An antibody Fv against the FlgD/Vpr Ig-like domain-containing protein

Target, a bacterial FlgD/Vpr Ig-like domain-containing protein: MKLSNYPNPFNPATTISFSVTQTSSFVNLDIYNIKGQKVKQLISDQLSAGQRTVIWNGTDDNGKSVSSGIYFYKLKTANFEKTKKMIFLK
Starting design, VH and VL, each numbered sequentially: VH: EVQLVESGGGLVQPGRSLRLSCAASGFTFSDYEMHWARQVPGKGLEWVSGIDLMGFSKEYADSVKGRFAMSRDNAKNSLYLEMNSLRTEDTALYYCAKEIGSTGDSDNYSMDVWGQGTTVTVSS VL: DIQMTQSPSSLSASVGDRVTITCRASQSIDKYLSWYQQKPGKAPKLLINSEGTLQSGVPPWFSGSGSGTDFTLTISSLQPEDFATYYCQQIFTSRYTFGQGTKVEIK

The two are predicted to dock like this:
């Protein structure tokens, strides 16, 4: 149920912390821009229960740096789906 | 002052549709998840649906899934509930509610501000 | 979905009484439970958030405890303004559920 990032605002990177509460769950963690476009897929995998972290360094799926601004990270598991806002400041 | 005002309730026949609105003021609407809940007069609260900050993800109670569609317009500070294929058991007072905002490490998803509700009556 | 069962469904109490209301989840919800108060003709009011913190303006004689499946709302010294219906809500999954409510009436 935990979902947060630190630091926020961030430059150049933030650590996203989350928990998987079921014994095993397919997990998606994706980054969206303010237009609702997916810019990065950080996780798309079957994960066991536990606390997890992943780093986002302000790059898209092609490794290209994104602009400063507001971004959203969305965690989806079998029983949990939440979106949080974060601020990237180059 | 944070304020939520629901509208659009009324009397409708079973099988018909109705659209509820919720006007938000006093806070940055796009920073918060929003919810609908309902209450049959003299009965308990039932959570109906929730929508994330941008409307990317929506969740519905099993009793309404497939029939109700929740949406938001962040430019208009407005939340909507489109209710289709209405049944007599959908008769209730419908509340709009704001989820408590989370910053940093907070995982607080409680519904901290509620409107006064709009009444939907489904009767032949 | 996670079922939330409150106990008792109703109770009668006198001013000054210690009142306890329990809420049981059908599976572990860790700490992710909120408490609400509702008076007749009014919208629900959040009392205690999922971090166990009293909301602004909530009297200090309210407290919440528990984790896992069993949770308790305690009113240590019931006041006239506390006669109301109380609801628990799980917020552990994204499909929230309320308990059926506990009505606290004057004896």
């Amino acid at each position: 149920m935990k979902l947060s990032n630190y630091p926020n605002p961030f430059n150049p990177a933030t650590t996203i912390s989350f928990s998987v509460t079921q014994t095993s769950s397919f997990v998606n963690l994706d980054i969206y821009n303010i237009k609702g476009q997916k810019v990065k897929q950080l996780i798309s995998d079957q994960l066991s229960a536990g606390q997890r972290t992943v780093i986002w360094n302000g790059t898209d799926d092609n490794g290209k740096s994104v602009s400063s601004g507001i971004y959203f990270y969305k965690l989806k598991t079998a029983n949990f789906e939440k979106t949080k806002k974060m601020i990237f400041l180059k | 002052e944070v304020q939520l005002v629901e509208s659009g309730g009324g009397l409708v026949q079973p099988g018909r549709s109705l659209r509820l609105s919720c006007a938000a003021s006093g806070f940055t609407f796009s920073d918060y998840e929003m919810h609908w809940a309902r209450q049959v007069p003299g009965k308990g609260l039932e959570w109906v649906s929730g929508i994330d900050l941008m409307g990317f993800s929506k969740e519905y109670a099993d009793s309404v899934k497939g029939r109700f569609a929740m949406s938001r317009d962040n430019a208009k500070n407005s939340l909507y509930l489109e209710m289709n294929s209405l049944r007599t058991e959908d008769t209730a007072l419908y509340y709009c509610a704001k989820e408590i905002g989370s910053t940093g490490d907070s995982d607080n998803y409680s519904m901290d501000v509620w409107g006064q509700g709009t009444t939907v009556t489904v009767s032949s | 979905d996670i079922q939330m069962t409150q106990s008792p469904s109703s109770l009668s109490a006198s001013v000054g009484d210690r009142v306890t209301i329990t809420c049981r989840a059908s599976q572990s919800i860790d700490k992710y439970l909120s408490w609400y108060q509702q008076k007749p003709g009014k919208a629900p009011k959040l009392l205690i958030n999922s971090e166990g913190t009293l909301q602004s303006g909530v009297p200090p004689w309210f407290s919440g405890s528990g984790s896992g499946t069993d949770f308790t709302l305690t009113i240590s010294s019931l006041q006239p303004e506390d006669f109301a219906t109380y609801y628990c809500q799980q917020i552990f999954t994204s499909r929230y559920t309320f308990g059926q409510g506990t009505k606290v009436e004057i004896k």

Every structure and every change in binding described here is computed by a model; no experiment has checked any of them.

1. The first variant places serine in place of Thr103 in VH, in the third heavy-chain loop (CDR-H3). Thr103 has no steady contact with the target. Predicted binding is improved, and the working design now carries Ser103. The new residue makes only slight contact with target Asn8, Lys84 and Lys85. Elsewhere, VH Asp105 now packs against target Asn8, the side chain of VL Tyr32 hydrogen-bonds to the backbone of target Lys2, and VL Phe92 pairs backbone to backbone with target Met1. Serine is slightly smaller than threonine, which may let the loop settle differently, but the direct contacts are too weak to explain the gain.

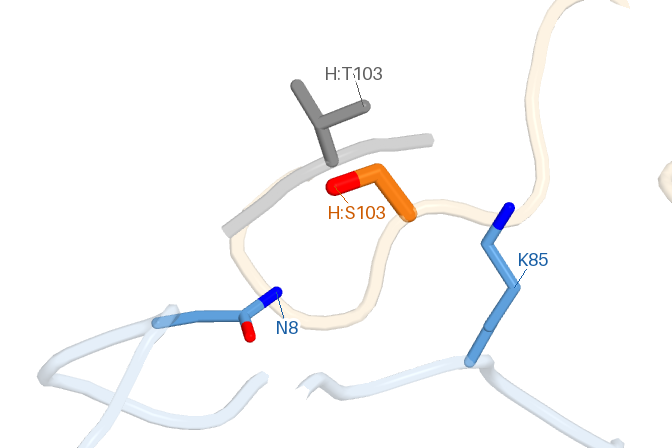
Serine in place of VH Thr103, with the old binder laid onto the new pose: old side chain gray, new one orange, target Asn8 and Lys85 blue. Dashes in these pictures mark polar contacts in a single prediction; the text counts only contacts that most of the models share.

2. The next mutation is valine in place of Met54 in VH, in CDR-H2. Met54 packs against two aromatic target residues, Tyr32 and Phe72. Predicted binding is strongly reduced, so Met54 stays. Val54 still reaches target Phe72 but no longer Tyr32. Nearby, VH Leu53 trades target Thr83 for Lys84, and VH Gly104 loses its backbone hydrogen bonds to target Asn5 and Tyr73. The likely reason is size: valine is too short to cover both aromatic rings.

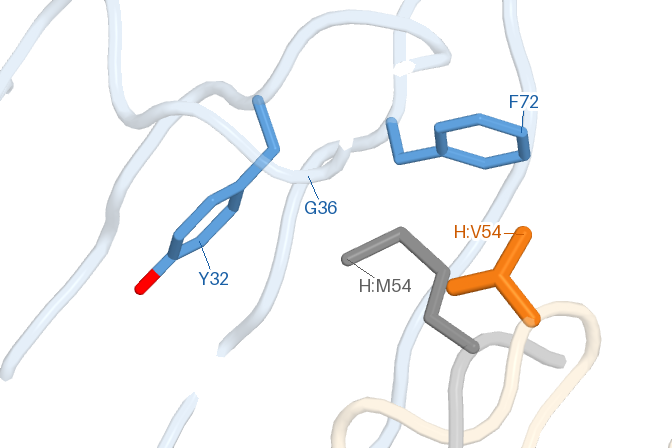
Valine in place of VH Met54, near target Tyr32, Gly36 and Phe72.

3. Two mutations come together: threonine in place of Phe56 in VH CDR-H2, and glutamate in place of Phe92 in VL CDR-L3. Phe56 packs on target Gly36; Phe92 packs on target Met1 and Thr21 and pairs with the backbone of Met1. Predicted binding is improved, and both mutations enter the working design. Thr56 hydrogen-bonds to target Lys74, while Glu92 forms a salt bridge with target Lys2 and a hydrogen bond to it from its own backbone. VH Ser57 also gains a hydrogen bond to Lys74, and the side chain of VH Asp107 now bonds to the backbone of Lys2. Polar and acidic groups probably suit these lysines better than phenylalanine does, though the pair cannot be credited separately.

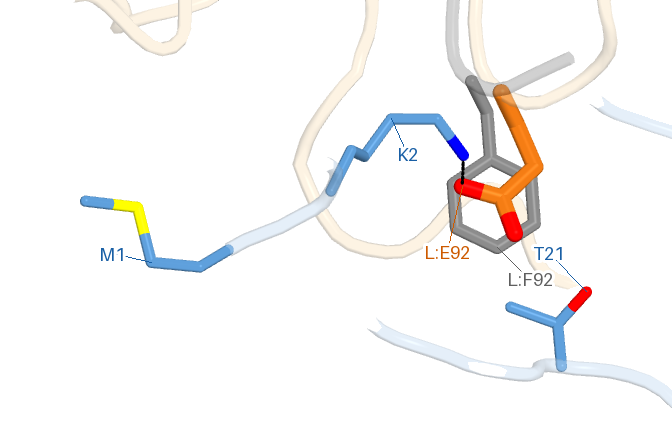
Glutamate in place of VL Phe92, near target Met1, Lys2 and Thr21.

4. In VL CDR-L1, lysine is tried in place of Tyr32, whose side chain packs on target Lys2 and hydrogen-bonds to its backbone. This variant has reduced predicted binding, and Tyr32 is kept. Lys32 packs on target Met1 instead. VH Asp52 gains a salt bridge with target Lys74, but VH Gly104 loses its hydrogen bonds to target Asn5 and Tyr73, and VH Tyr109 no longer packs on Lys2. A likely cause is charge: a second lysine is unwelcome beside target Lys2.

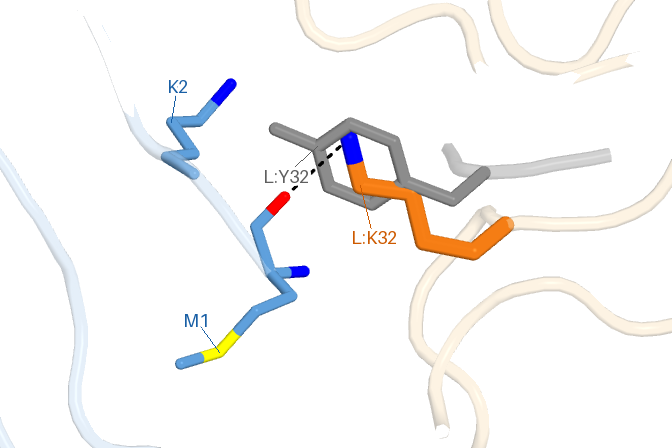
Lysine in place of VL Tyr32, near target Met1 and Lys2.

5. Here threonine takes the place of Ser103 in VH, restoring the starting residue in the current background. Ser103 only grazes target Asn8, Lys84 and Lys85. Predicted binding is essentially unchanged, and the working design keeps Ser103. Thr103 gains a backbone hydrogen bond to target Lys84, while VH Gly104 loses those to Tyr73 and Lys85, and VH Asp31 no longer packs on Lys85. Both residues are small and carry a hydroxyl, so the position may simply tolerate either.

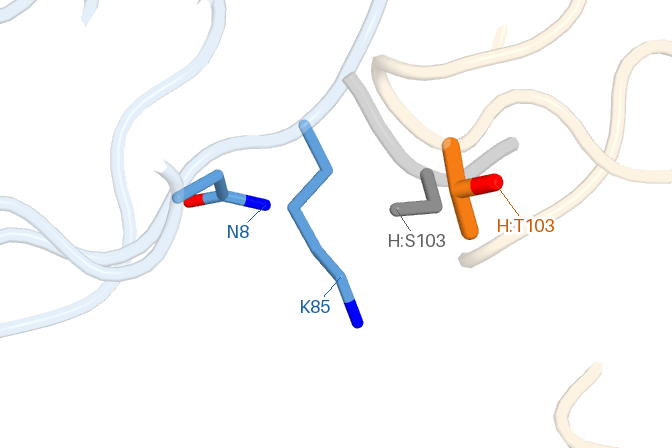
Threonine in place of VH Ser103, near target Asn8 and Lys85.

6. Tyrosine in place of Thr56 in VH returns an aromatic ring to this CDR-H2 position, where Thr56 hydrogen-bonds to target Lys74. Predicted binding is reduced, and Thr56 remains. Tyr56 makes only a slight contact with target Gly36 and none with Lys74. In CDR-H3, Ser102 and Gly104 both lose their backbone pairing with target Lys85, and Gly104 also loses its bond to Tyr73. The larger ring probably fits poorly here, giving up a polar contact without gaining real packing.

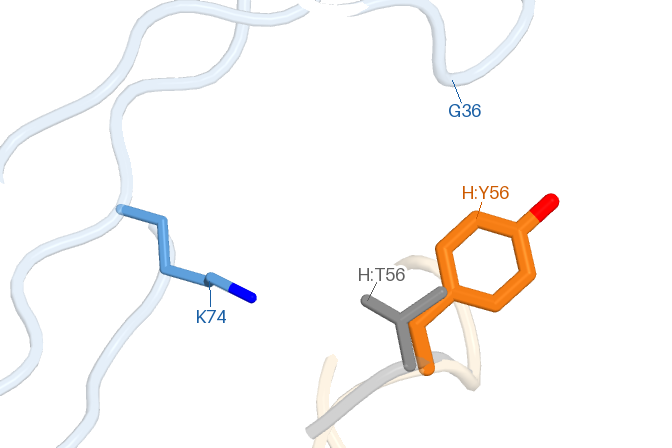
Tyrosine in place of VH Thr56, near target Gly36 and Lys74.

7. This variant combines asparagine in place of Asp107 in VH CDR-H3 with glutamine in place of Thr93 in VL CDR-L3. Asp107 packs on target Met1 and its side chain hydrogen-bonds to the backbone of Lys2; Thr93 packs on target Asn79. Together they leave predicted binding reduced, and neither is carried forward. Asn107 now packs on Lys2 and bonds to the backbone of Leu3, while Gln93 still packs on Asn79. VH Gly104 loses its pairing with target Asn5, and VH Tyr109 its packing on Lys2 and Phe80. Losing a negative charge beside Lys2 may matter, but the two mutations are not separated.

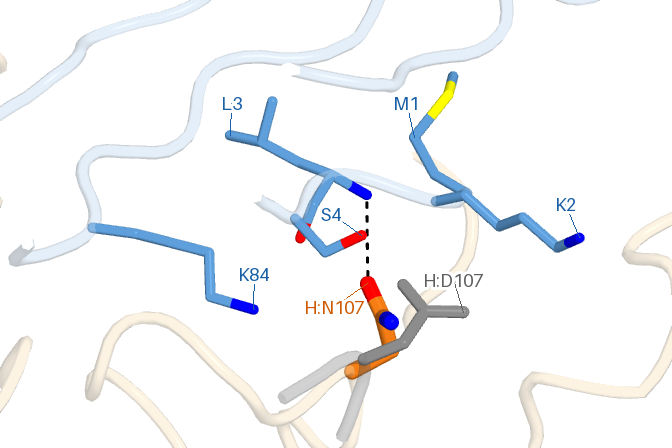
Asparagine in place of VH Asp107, near target Met1, Lys2, Leu3, Ser4 and Lys84.

8. Isoleucine is placed at two VH positions, in place of Glu33 in CDR-H1 and Glu99 in CDR-H3. Both glutamates form salt bridges with target Lys82; Glu33 also packs on it and hydrogen-bonds to the backbone of target Thr83. Predicted binding is strongly reduced, and both glutamates stay. The model no longer settles on a reliable arrangement, so no new contacts can be read. Isoleucine carries no charge to answer Lys82, which probably contributes, though the share of each position is unknown.

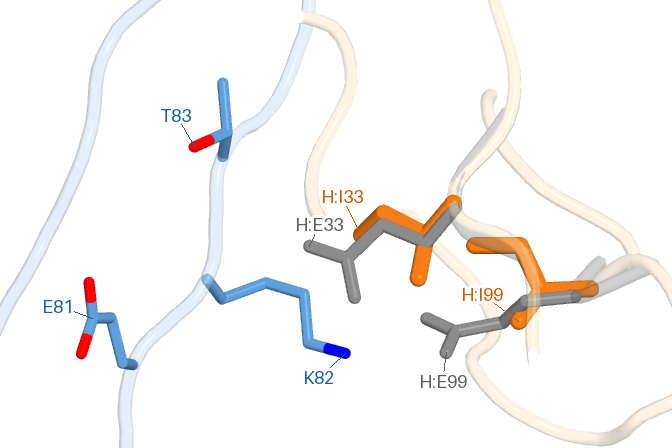
Isoleucine in place of VH Glu33 and Glu99, the variant laid onto the earlier design's pose, near target Glu81, Lys82 and Thr83.

9. Tryptophan in place of Glu33 tests the first of those VH positions alone. As before, Glu33 offers a salt bridge and packing to target Lys82, plus a hydrogen bond to the backbone of Thr83. Predicted binding is reduced; Glu33 is retained. Trp33 packs across target Glu81, Lys82 and Thr83 and keeps the bond to the Thr83 backbone, but the salt bridge is gone. VH Gly104 also loses its hydrogen bonds to Asn5, Tyr73 and Lys85. It seems that broad aromatic packing does not make up for the missing charge.

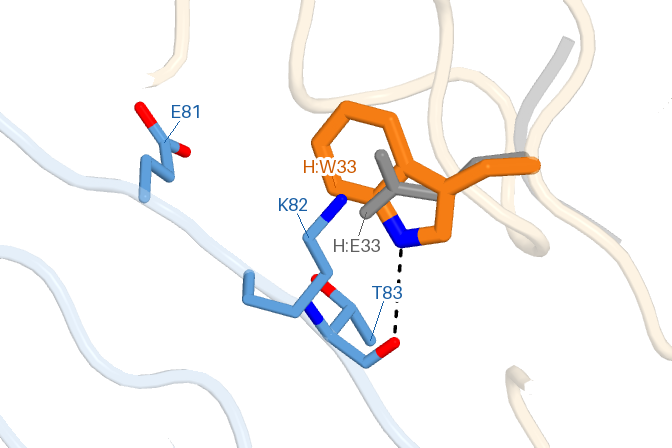
Tryptophan in place of VH Glu33, near target Glu81, Lys82 and Thr83.

10. Two neighbors in VH CDR-H2 change at once: phenylalanine in place of Asp52 and isoleucine in place of Leu53. Asp52 packs on and hydrogen-bonds to target Thr83; Leu53 packs on target Phe72 and Thr83. Predicted binding is strongly reduced, and the working design stands. Phe52 packs on target Lys74 and Thr83, and Ile53 touches only Phe72. Around them, VH Thr56 and Ser57 lose their hydrogen bonds to Lys74, and VH Met54 its packing on Tyr32. Replacing a charged, polar residue with a large aromatic one is a plausible cause, but the variant does not isolate it.

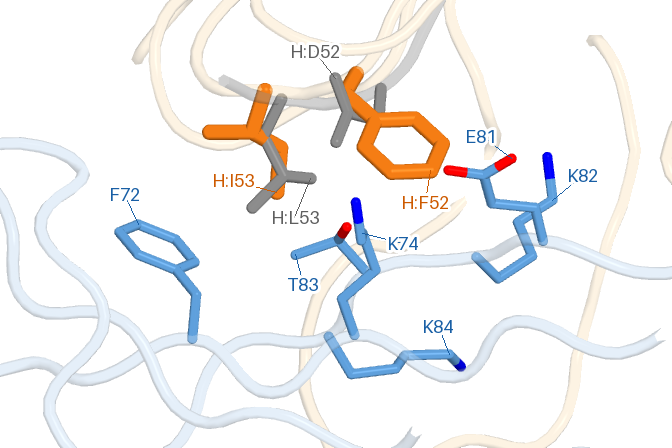
Phenylalanine in place of VH Asp52 and isoleucine in place of VH Leu53, near target Phe72, Lys74, Glu81, Lys82, Thr83 and Lys84.

11. The next pair in VH is isoleucine in place of Met54 and tryptophan in place of Tyr109. Met54 packs on target Tyr32 and Phe72. Tyr109, in CDR-H3, packs on target Lys2, Phe80, Lys82 and Lys84, and hydrogen-bonds to Lys84 and to the backbone of Leu3. Predicted binding is reduced, and both original residues stay. Ile54 keeps only Phe72. Trp109 still packs on Phe80, Lys82 and Lys84, adds Leu3, and bonds to the backbone of Met1, but loses the bond to Lys84. VH Asp107 also gives up its contacts with Met1 and Lys2. The shorter side chain at 54 and the larger one at 109 may both contribute.

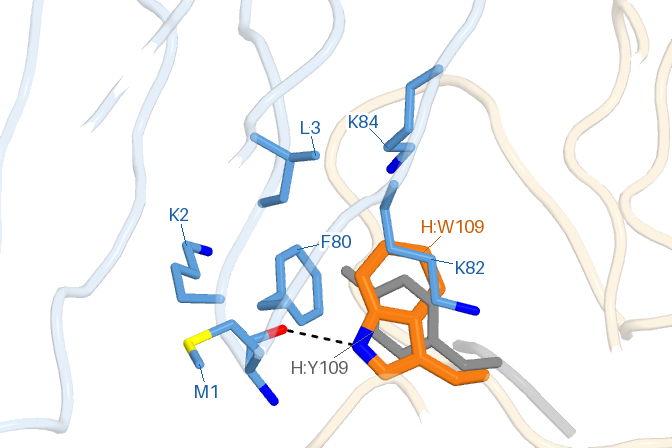
Tryptophan in place of VH Tyr109, near target Met1, Lys2, Leu3, Phe80, Lys82 and Lys84.

12. Glutamine in place of Glu33 in VH keeps nearly the same size but removes the charge that pairs with target Lys82. Glu33 also packs on that lysine and bonds to the backbone of Thr83. Predicted binding is strongly reduced, and Glu33 stays. Gln33 keeps a hydrogen bond to Lys82, without the salt bridge, the packing or the bond to Thr83. VH Tyr109 loses its hydrogen bonds to Lys84 and the Leu3 backbone. With size so little altered, the lost charge is the likeliest reason.

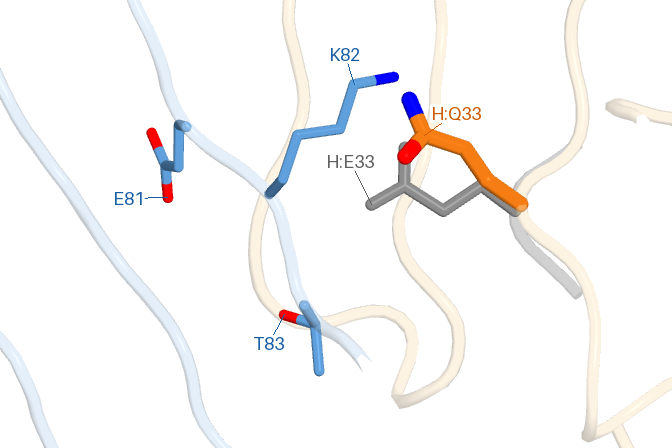
Glutamine in place of VH Glu33, near target Glu81, Lys82 and Thr83.

13. In VH CDR-H3, phenylalanine in place of Glu99 is combined with asparagine in place of Ser102. Glu99 forms a salt bridge with target Lys82; Ser102 pairs backbone to backbone with target Lys85. Predicted binding is strongly reduced, and neither mutation is kept. Once again the modelled complex has no dependable arrangement, so neither new residue can be assigned contacts. The loss of an acid facing Lys82 is a reasonable suspect, but the effect of Asn102 cannot be separated from it.

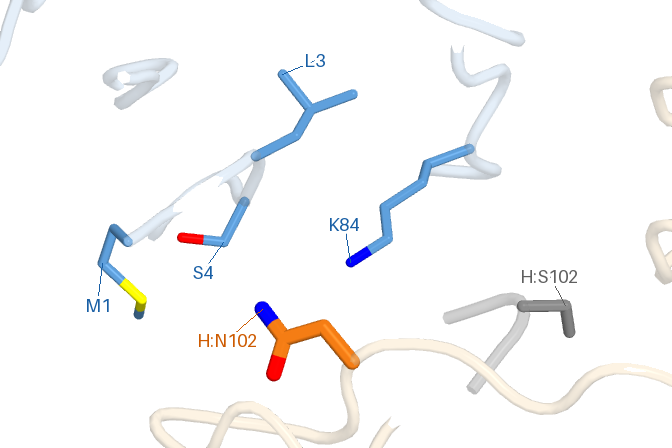
Asparagine in place of VH Ser102, the variant laid onto the earlier design's pose, near target Met1, Leu3, Ser4 and Lys84.

14. Threonine in place of Gly101 changes a VH CDR-H3 residue with no steady target contact. Predicted binding is improved, and Thr101 joins the working design. The new residue does not touch the target steadily either. The one contact gained is elsewhere, where VL Tyr96 now packs on target Lys82. Any benefit is presumably indirect, and the contacts do not explain it.

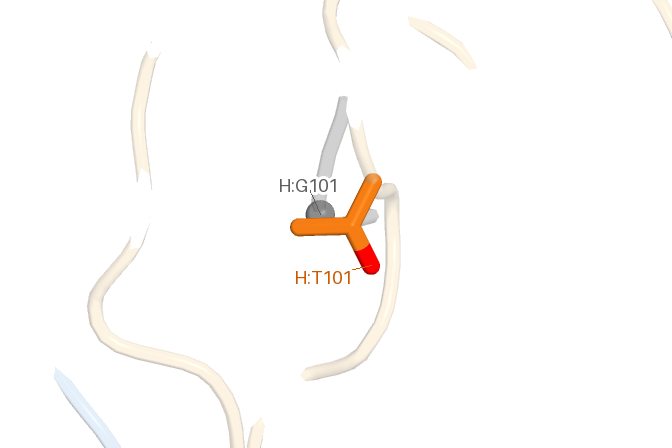
Threonine in place of VH Gly101, with no target residue close enough to be drawn.

15. Asparagine in place of Ser102 returns in VH, now with tyrosine in place of Gly104. Ser102 pairs with the backbone of target Lys85; Gly104 pairs with the backbones of Asn5 and Lys85 and bonds through its own backbone to Tyr73. Predicted binding is strongly reduced, and both residues are kept. Asn102 only brushes target Lys84 and Lys85, and Tyr104 only brushes Ser4 and Lys84. All the backbone bonds at the two positions vanish. A bulky side chain in place of glycine probably prevents the close approach, though Asn102 may share the blame.

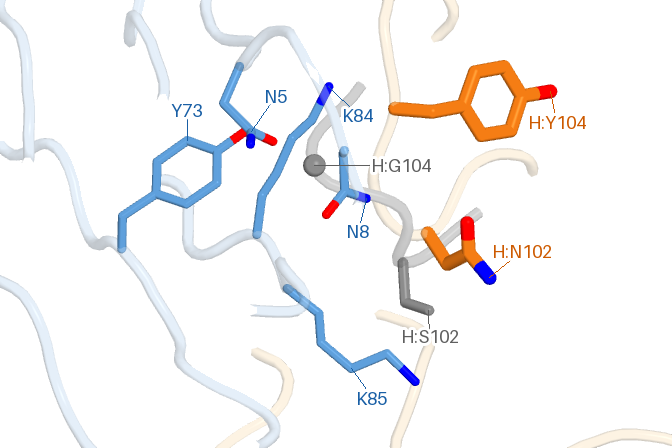
Asparagine in place of VH Ser102 and tyrosine in place of VH Gly104, near target Asn5, Asn8, Tyr73, Lys84 and Lys85.

16. This variant joins methionine in place of Ser57 in VH CDR-H2 to leucine in place of Glu92 in VL CDR-L3. Ser57 hydrogen-bonds to target Lys74 and Glu81 and packs on Glu81; Glu92 holds target Lys2 through a salt bridge and a backbone hydrogen bond. Predicted binding is strongly reduced, and the working design is unaltered. Met57 packs on Lys74, Lys76 and Glu81 without hydrogen bonds, and Leu92 keeps only the backbone bond. VH Asp52 gains a salt bridge with Lys74, but VH Tyr109 loses its bond to Lys84. Greasy side chains probably serve these charged neighbors poorly; which one costs more is unclear.

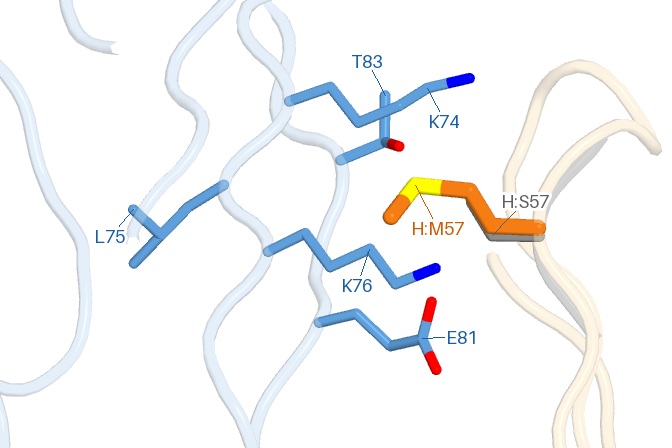
Methionine in place of VH Ser57, near target Lys74, Leu75, Lys76, Glu81 and Thr83.

17. Histidine in place of Ser106 in VH CDR-H3 is paired with valine in place of Thr93 in VL CDR-L3. Ser106 hydrogen-bonds through its backbone to target Lys84, and Thr93 packs on target Asn79. Predicted binding is strongly reduced, and neither mutation is adopted. Yet His106 keeps the backbone bond and Val93 still packs on Asn79. The visible losses are in VH CDR-H2, where Ser57 lets go of Glu81 and Met54 of Thr83. Histidine's greater bulk could disturb the fit, but the contacts do not account for so large a drop.

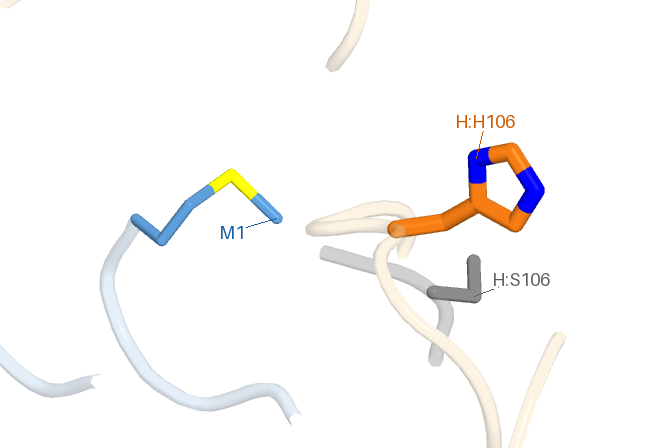
Histidine in place of VH Ser106, near target Met1.

The overall best is the working design first reached with Thr101. It differs from the start by Thr56, Thr101 and Ser103 in VH and Glu92 in VL, and its predicted binding is strongly improved over the start.

Final design, VH and VL: VH: EVQLVESGGGLVQPGRSLRLSCAASGFTFSDYEMHWARQVPGKGLEWVSGIDLMGTSKEYADSVKGRFAMSRDNAKNSLYLEMNSLRTEDTALYYCAKEITSSGDSDNYSMDVWGQGTTVTVSS VL: DIQMTQSPSSLSASVGDRVTITCRASQSIDKYLSWYQQKPGKAPKLLINSEGTLQSGVPPWFSGSGSGTDFTLTISSLQPEDFATYYCQQIETSRYTFGQGTKVEIK

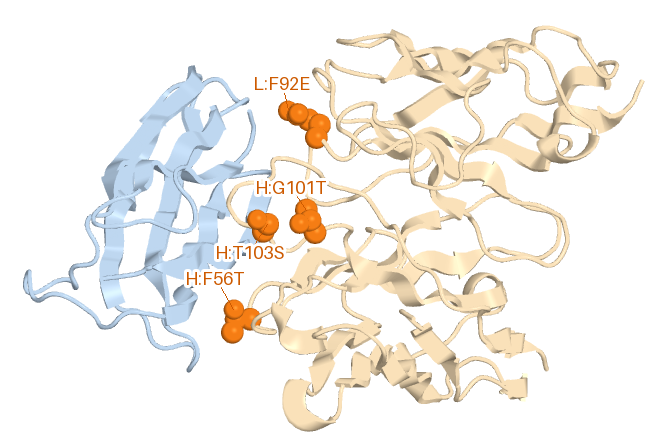
The whole final complex, target pale blue and binder pale orange, with the side chains that differ from the start as orange spheres.

What this target wants from a binder follows from its lysine-rich face. The predictions favor acids placed against those lysines. The clearest case is VH Glu33 opposite Lys82, where neither neutral glutamine nor broad tryptophan is an adequate substitute. VH Glu99, VH Asp107 and VL Glu92 fit the same pattern, though each was only changed alongside another residue. A positive charge at VL 32 is best avoided, and tyrosine is favored there.

The aromatic patch of Tyr32 and Phe72 calls for a long, flexible hydrophobic side chain at VH 54. Methionine is favored over valine, and isoleucine also did poorly, though together with Trp109. Beside it, small polar residues suit VH 56 and probably 57, within reach of Lys74 and Glu81; tyrosine at 56 is disfavored. Asp52 and Leu53 are best left alone, since changing both was costly.

In VH CDR-H3, Ser102 and Gly104 contribute through their backbones, so small residues are the cautious choice, and Tyr109 is worth keeping for its mix of packing and hydrogen bonds. Position 103 accepts serine or threonine about equally in the later background, and threonine is favored at 101 for reasons the contacts do not show. Changes at VH 106 and VL 93 call for caution: their combined cost was large, even though their own contacts survived.